The target is an acyl carrier protein from Desulfosporosinus, one of a family of small proteins that hold growing acyl chains during biosynthesis.

Target sequence: MFNQVVAIITKYQDANLEKIHKDSHLIHDLSLNSLEIVEMVCDLEESFGIEIPDAHISQFKTIGDILEYLDQRTHQQVLS

The binder is an antibody Fv, starting from these sequences: VH: QVQLQQSGPELVRPGASVKMSCKASGYTFTSKFIHWVKQRPGQALEWIGMIDPDDGETTLNQKFRGKATLNVDKSSNTAYMQLSSLTSEDSAVYYCARLDFSGAYWGQGTTLTVSS VL: DIQMTQSPASLSASVGETVTITCRASENIRIDLTWYQQKQGKSPQLLVYNANRLAEGVPSRFSGSGSGTQFSLKINSLQPEDFGGYFCQHDYSLPYTFGGGTKLEVK

Structure prediction before any mutation:
């Protein structure tokens, strides 16, 4: 799961893979803007076959938040 | 241990304002939104709104626009809610809460009594 | 706003019985339904999230089910500590809204 999420994020940023951990902040650490976050979420919805309500998207702050969310909605274990 | 410690009960007159607090501990304060909820006896709970402690951005239930104002102080790990132009309809228990996707942590509540 | 209609408003039962409480949403909320327990004078305690996921530390005699607009909380083999208030909440959209509650009383 972590690798799938990272693969999606790297479509939107020339991110240094060493900066990408569960504690990485989408804005402060990964420098994603609002549009990139929305587009990334759309890719997550397509990749994982789920719908993510807007009320939940607005509360995503870190990669860890996304991993926890996906684990609970898809019943897949999060890579530790 | 995640803890939300709320300020004590308030007794105020109609027309006044009140500011109540919610001190967070046991986690990184800026990592999660703080929600506020109103509970009156015999009525369903009402979601007032939420605040991002990282940048202070708020989202309010339309019902509470002009009534509630949400703020945070990052240096003290404390969220605040101010209620203005108080009437008897504002008498309630008010909760702050962290409403995670897989968890929920509620303060003990602040009782507000608005009496003439 | 999405309205949550909870039933029954009150329920009497004996220790050892099985009870079911229901919540209906006025719109499709997928699986974004939460159940809380609230004892009189206390803050809410999380029981179930995402319609059917038990929160940490919640006994397995509790179970949630449903999706879309119809949801249920089932308590098998009631224990003395299970009596109190129960309510549902959706987090599908803003504002969040709550059911009117169910008071579960000992017979």
């Amino acid at each position: 799961m972590f690798n799938q999420v990272v693969a999606i994020i790297t479509k939107y940023q020339d991110a240094n893979l060493e900066k990408i951990h569960k504690d990485s902040h989408l804005i402060h650490d990964l420098s994603l803007n609002s549009l990139e976050i929305v587009e990334m979420v759309c890719d997550l919805e397509e990749s994982f076959g789920i719908e993510i309500p807007d009320a939940h998207i607005s509360q995503f702050k870190t990669i860890g938040d996304i991993l926890e969310y996906l684990d609970q909605r898809t019943h897949q274990q999060v890579l530790s | 241990q995640v803890q939300l410690q709320q300020s004590g009960p308030e007794l105020v007159r109609p027309g006044a304002s009140v500011k109540m607090s919610c001190k967070a501990s046991g986690y990184t304060f800026t990592s999660k939104f703080i929600h506020w909820v109103k509970q009156r006896p015999g009525q369903a709970l009402e979601w007032i709104g939420m605040i991002d402690p990282d940048d202070g951005e708020t989202t309010l239930n339309q019902k509470f626009r002009g009534k509630a104002t949400l703020n945070v102080d990052k240096s003290s790990n404390t969220a605040y809610m101010q209620l203005s132009s108080l009437t008897s309809e504002d008498s309630a228990v008010y909760y702050c809460a962290r409403l995670d996707f897989s968890g929920a942590y509620w303060g003990q509540g602040t009782t507000l009594t608005v009496s003439s | 706003d999405i309205q949550m209609t909870q039933s029954p408003a009150s329920l009497s039962a004996s220790v050892g019985e099985t009870v079911t409480i229901t919540c209906r949403a006025s719109e499709n909320i997928r699986i974004d339904l939460t159940w809380y327990q609230q004892k009189q004078g206390k803050s809410p305690q999380l029981l179930v999230y995402n319609a059917n996921r038990l929160a940490e530390g919640v006994p397995s005699r509790f179970s949630g089910s449903g999706s879309g607009t119809q949801f249920s909380l089932k308590i098998n083999s009631l224990q003395p500590e299970d009596f109190g208030g129960y309510f549902c909440q959706h987090d599908y959209s803003l504002p969040y809204t709550f059911g009117g509650g169910t008071k579960l009383e000992v017979k």

The site is a largely helical, polar surface running from about Glu51 to Arg73, with His28 at its edge. Binder residues carry H: (heavy chain) or L: (light chain), target residues have no prefix, and numbering is sequential along each chain. All structures and outcomes here are model predictions, not experimental results.

## Mutant 1

Glutamine goes in place of H:Asp54, a CDR-H2 residue that hydrogen-bonds to and rests against His28. Predicted target engagement is sharply reduced relative to the starting design. No reliable pose emerges, but the short, charged side chain may suit this edge better than a longer, neutral one.

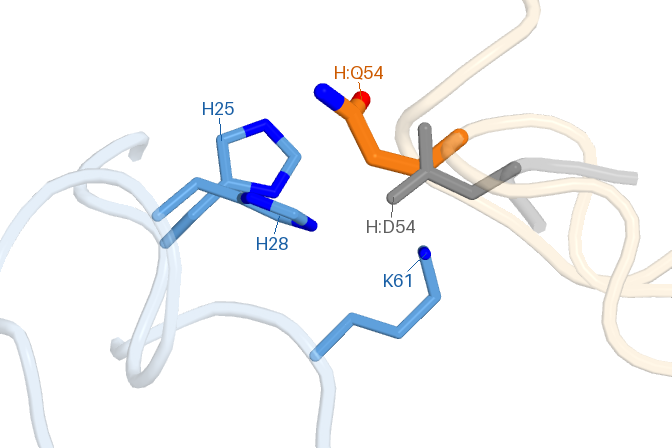
Glutamine in place of H:Asp54 near His25, His28 and Lys61, with the old side chain gray, the new one orange and target residues blue. Throughout, dashed lines are the polar contacts of just the one model drawn; the description keeps to bonds found in a majority of the models.

## Mutant 2

Tyrosine goes in place of L:Arg53, which grazes Gln72 and His75 from CDR-L2, and phenylalanine in place of L:Tyr96, which hydrogen-bonds to Gln59 from CDR-L3. The pair is predicted to weaken binding, and the complex cannot be modelled with confidence. Phenylalanine lacks the hydroxyl for that bond, although either substitution could be responsible.

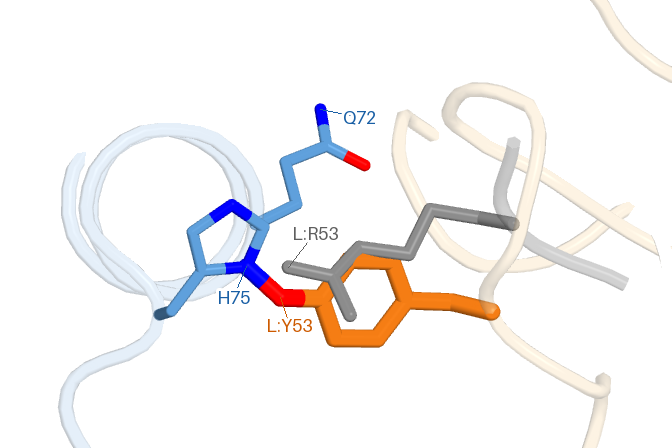
Tyrosine in place of L:Arg53, with Gln72 and His75.

## Mutant 3

Aspartate goes in place of L:Ile31, which lies against Arg73 in CDR-L1. This mutant is expected to bind more loosely and has no dependable pose. A nearby arginine does not guarantee a salt bridge, and the nonpolar contact may be worth more than another acid beside L:Asp32.

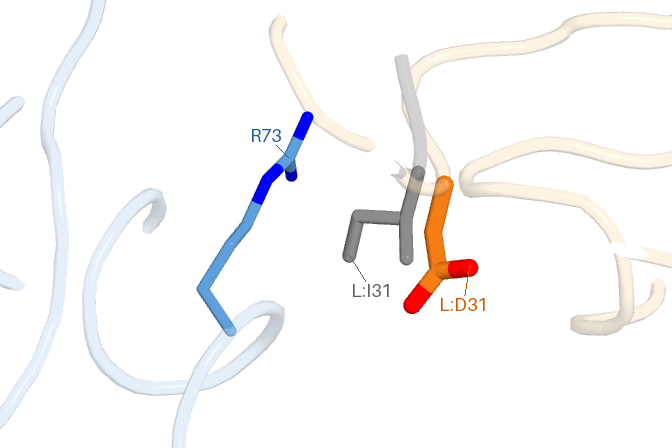
Aspartate in place of L:Ile31, with Arg73.

## Mutant 4

Tyrosine goes in place of H:Phe101, the CDR-H3 ring that contacts His56, Phe60 and Tyr69. The computed outcome is flat for binding, so phenylalanine stays. Tyrosine keeps His56 and Tyr69 and trades Phe60 for Gln72, suggesting that the ring does the work and the hydroxyl adds little.

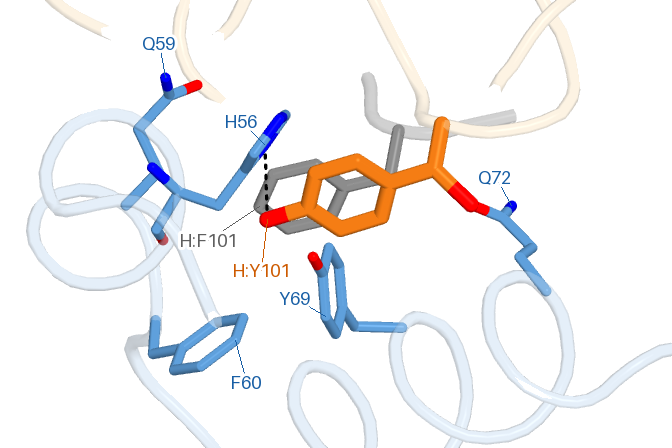
Tyrosine in place of H:Phe101, with His56, Gln59, Phe60, Tyr69 and Gln72.

## Mutant 5

Asparagine goes in place of L:Tyr96, the hydrogen-bond partner of Gln59. Recognition of the target is predicted to deteriorate greatly, with no trustworthy pose. Asparagine can form hydrogen bonds, but is probably too short to reach Gln59 or fill the space of the ring.

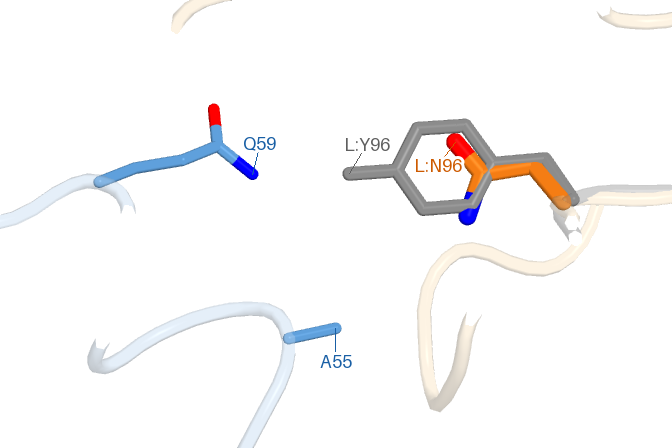
Asparagine in place of L:Tyr96, with Ala55 and Gln59.

## Mutant 6

Tryptophan goes in place of L:Leu94, which touches Ala55 from CDR-L3. Predicted affinity rises, and this mutant becomes the best design so far. The indole covers both Ala55 and Ser58, whose small side chains plausibly leave room for a broad ring to lie against the helix.

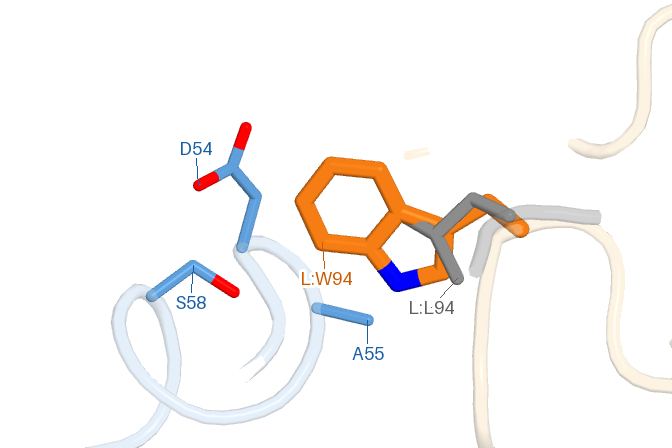
Tryptophan in place of L:Leu94, with Asp54, Ala55 and Ser58.

## Mutant 7

Alanine goes in place of H:Asp52, which forms a salt bridge from CDR-H2 to Lys61. Modelled engagement drops steeply relative to the best design so far. The pose is uncertain, but alanine cannot pair with lysine, so the lost bridge is the likely cause.

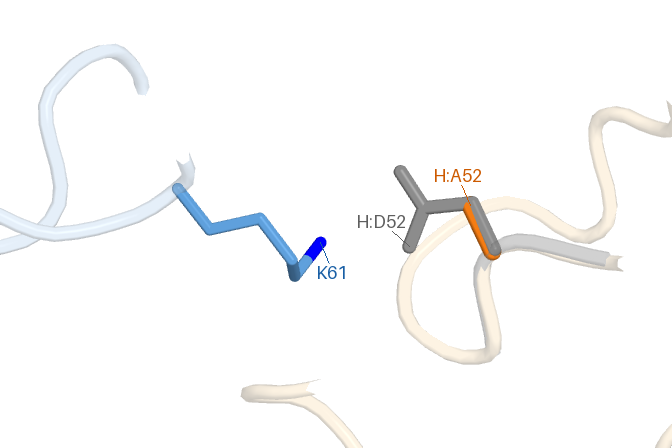
Alanine in place of H:Asp52, laid onto the earlier design's pose, with Lys61.

## Mutant 8

Asparagine goes in place of H:Phe101, and glutamate in place of L:Asp32 in CDR-L1. The phenylalanine contacts His56, Phe60, Glu68 and Tyr69, with a backbone hydrogen bond to Gln72, while the aspartate touches His56 and pairs with Arg73. Binding is predicted to weaken greatly, and no convincing pose results. Losing the ring is a plausible cause, though the longer acid may also fit poorly.

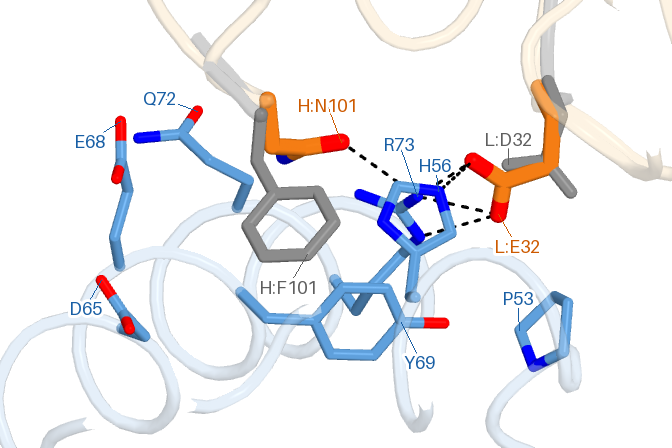
Asparagine in place of H:Phe101 and glutamate in place of L:Asp32, with target residues including His56, Tyr69 and Arg73.

## Mutant 9

Tyrosine goes in place of L:Arg30, which lies against Glu51 and forms a salt bridge with it from CDR-L1. The mutant is expected to bind about as before, and arginine is retained. Tyrosine only brushes Glu51, so this bridge appears to contribute little.

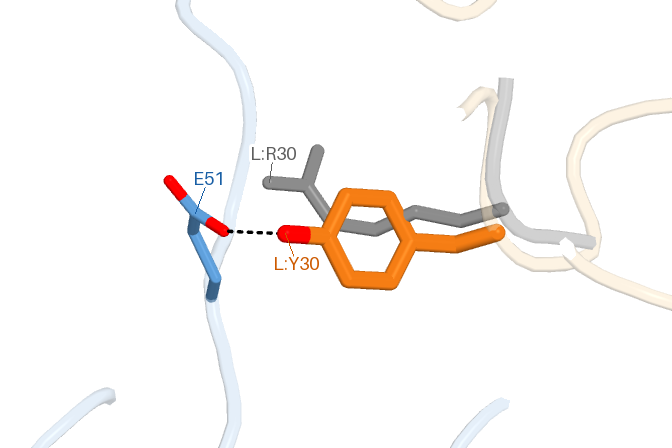
Tyrosine in place of L:Arg30, with Glu51.

## Mutant 10

Histidine goes in place of L:Tyr49, a framework residue resting on Gln72. The computed outcome is positive for binding, and the substitution joins L:Trp94 in the best design so far. The smaller ring still rests on Gln72, while L:Asn50 loses its hydrogen bond to that residue. These contacts do not explain the gain.

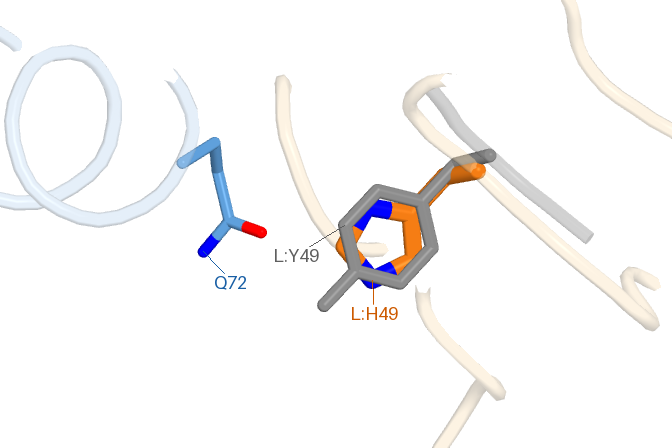
Histidine in place of L:Tyr49, with Gln72.

## Mutant 11

Valine goes in place of H:Phe101, which sits against His56, Phe60, Glu68 and Tyr69. Recognition is predicted to deteriorate. Valine keeps only His56 and Tyr69, and new light-chain contacts with Gln76 do not compensate. Hydrophobicity alone seems insufficient here without the reach of a ring.

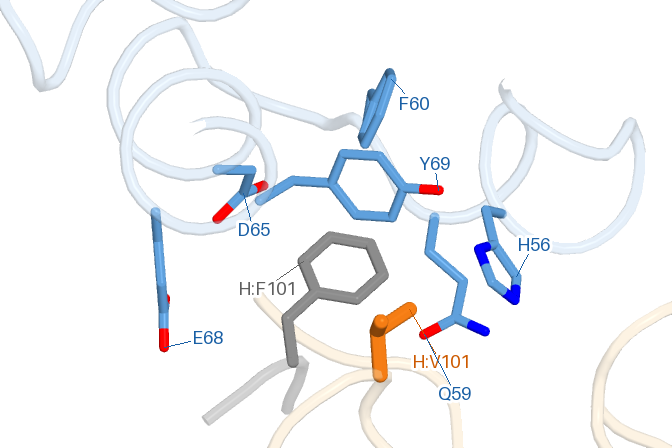
Valine in place of H:Phe101, with target residues including His56, Phe60, Glu68 and Tyr69.

## Mutant 12

Phenylalanine goes in place of L:Asp32, which touches His56 and forms a salt bridge with Arg73. Predicted affinity stays about level, and the mutant is not adopted. The ring lies against Pro53, His56 and Arg73, so wider packing may offset the lost charge pair. Elsewhere, H:Lys32 gains a bridge to Glu68 and H:Asp54 loses its bond to His28.

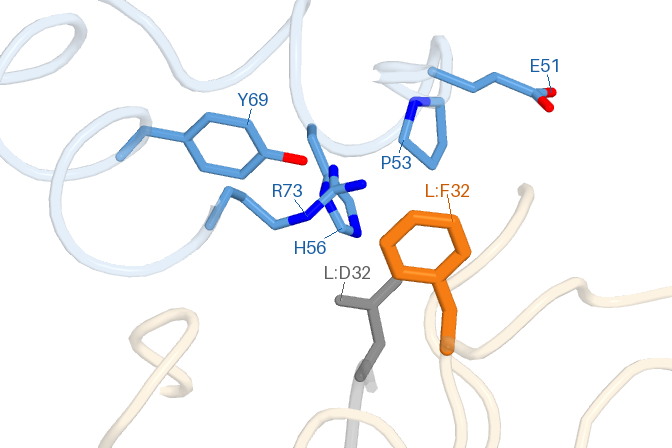
Phenylalanine in place of L:Asp32, with Glu51, Pro53, His56, Tyr69 and Arg73.

## Mutant 13

Alanine goes in place of H:Ser102 in CDR-H3, and leucine in place of L:Tyr96. The serine hydrogen-bonds to Glu68 and touches both it and Gln72, while the tyrosine bonds to Gln59. Predicted engagement is greatly reduced. Alanine keeps the packing without the hydrogen bonds, and leucine makes no lasting target contact. Both losses may count, and mutant 5 already points to position L:96 as sensitive.

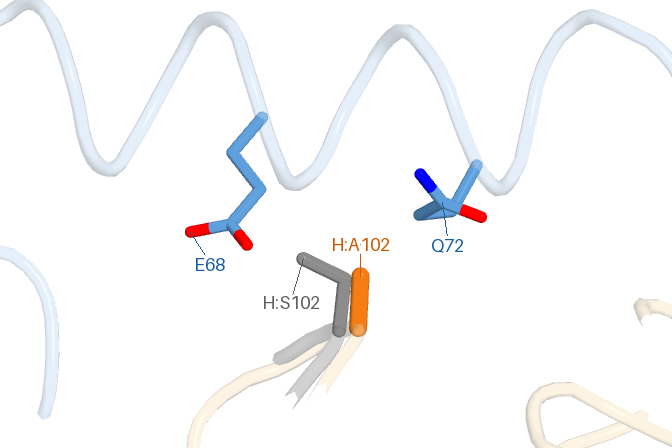
Alanine in place of H:Ser102, with Glu68 and Gln72.

## Mutant 14

Tyrosine goes in place of L:His49, which rests on Gln72, and leucine in place of L:Tyr96, the partner of Gln59. Together they are predicted to weaken binding greatly. The restored L:Tyr49 adds a hydrogen bond to Gln72, while leucine again has no stable target contact. Undoing mutant 10 may cost something, but the leucine shared with mutant 13 is the stronger suspect.

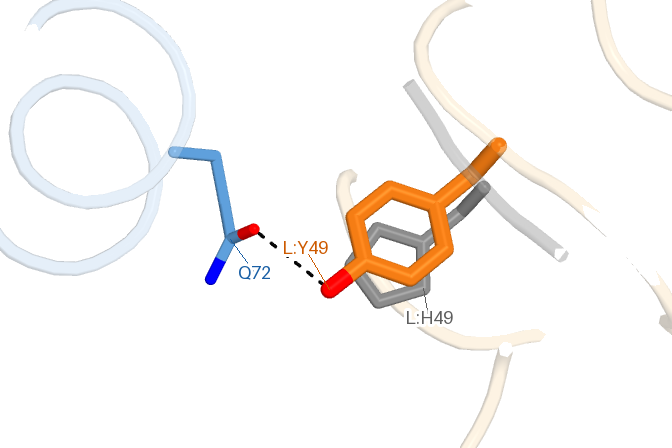
Tyrosine in place of L:His49, with Gln72.

## Mutant 15

Arginine goes in place of H:Gly103, which skims Glu68 from CDR-H3, and phenylalanine in place of L:Asp32, which contacts His56 and pairs with Arg73. This mutant is expected to bind more tightly, and both substitutions are carried forward.

The ring again meets Pro53, His56 and Arg73, H:Lys32 bridges to Glu68, and L:His49 gains a hydrogen bond to Gln76. Phenylalanine alone was neutral in mutant 12, so arginine seems to make the difference, at least in this pairing. It holds no steady target contact, and might instead shape the loop or attract the acidic target from a distance.

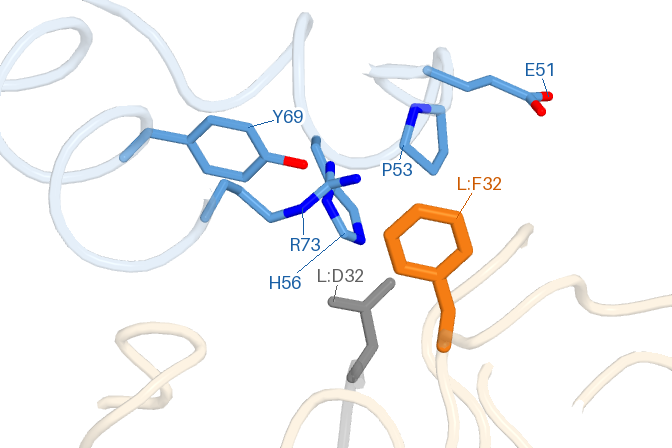
Phenylalanine in place of L:Asp32, with Glu51, Pro53, His56, Tyr69 and Arg73.

## Mutant 16

Methionine goes in place of L:Asn50, which hydrogen-bonds to Gln72 from CDR-L2. The computed outcome is negative for binding. Methionine lies against Arg73 instead, and L:His49 loses its hold on Gln76. Although H:Ser102 and L:Arg53 gain bonds to Gln72, a small polar residue seems to fit this corner better.

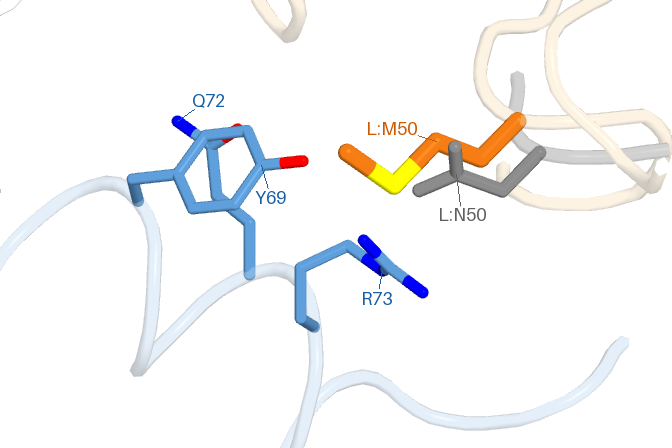
Methionine in place of L:Asn50, with Tyr69, Gln72 and Arg73.

## Mutant 17

Leucine goes in place of H:Lys32, which bridges from CDR-H1 to Asp65 and Glu68, and phenylalanine in place of L:Arg30, which pairs with Glu51. Recognition is predicted to deteriorate severely. Leucine merely grazes Lys61, phenylalanine touches Glu51 without a charge pair, and the light-chain hydrogen bonds to Gln72 and Gln76 disappear. Since L:30 tolerated tyrosine in mutant 9, losing the lysine is the likelier cause, though it is not tested alone.

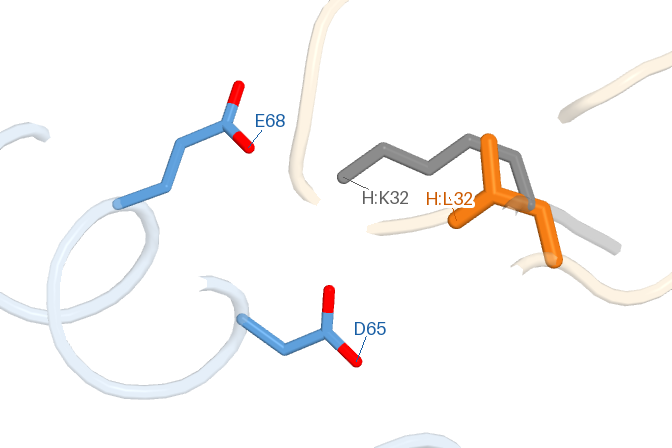
Leucine in place of H:Lys32, with Asp65 and Glu68.

## What the predictions favor

The best design overall is mutant 15, carrying H:Arg103, L:Phe32, L:His49 and L:Trp94. It has a confidently modelled interface and is predicted to bind far better than the starting design.

Final sequences: VH: QVQLQQSGPELVRPGASVKMSCKASGYTFTSKFIHWVKQRPGQALEWIGMIDPDDGETTLNQKFRGKATLNVDKSSNTAYMQLSSLTSEDSAVYYCARLDFSRAYWGQGTTLTVSS VL: DIQMTQSPASLSASVGETVTITCRASENIRIFLTWYQQKQGKSPQLLVHNANRLAEGVPSRFSGSGSGTQFSLKINSLQPEDFGGYFCQHDYSWPYTFGGGTKLEVK

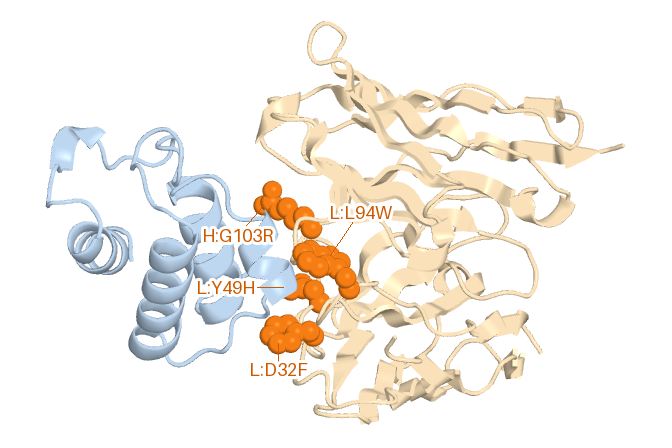
The whole final complex, with the target pale blue, the binder pale orange and side chains that differ from the start as orange spheres.

The predictions favor aromatic packing supported by specific polar pairs. The packing calls for phenylalanine or tyrosine at H:101 against His56 and Tyr69, and tryptophan at L:94 over Ala55 and Ser58. The polar pairs call for tyrosine at L:96 for Gln59, aspartate at H:52 for Lys61 and, less certainly, lysine at H:32 for Asp65 and Glu68. Histidine at L:49 and asparagine at L:50 suit the edge at Gln72 and Gln76. The bridges to Glu51 and Arg73 can each give way to a ring, and phenylalanine at L:32 is favored when paired with arginine at H:103.

The changes to avoid are shrinking H:101, replacing L:Tyr96, removing the charges facing Lys61 and Asp65, and putting glutamine at H:54, aspartate at L:31 or methionine at L:50.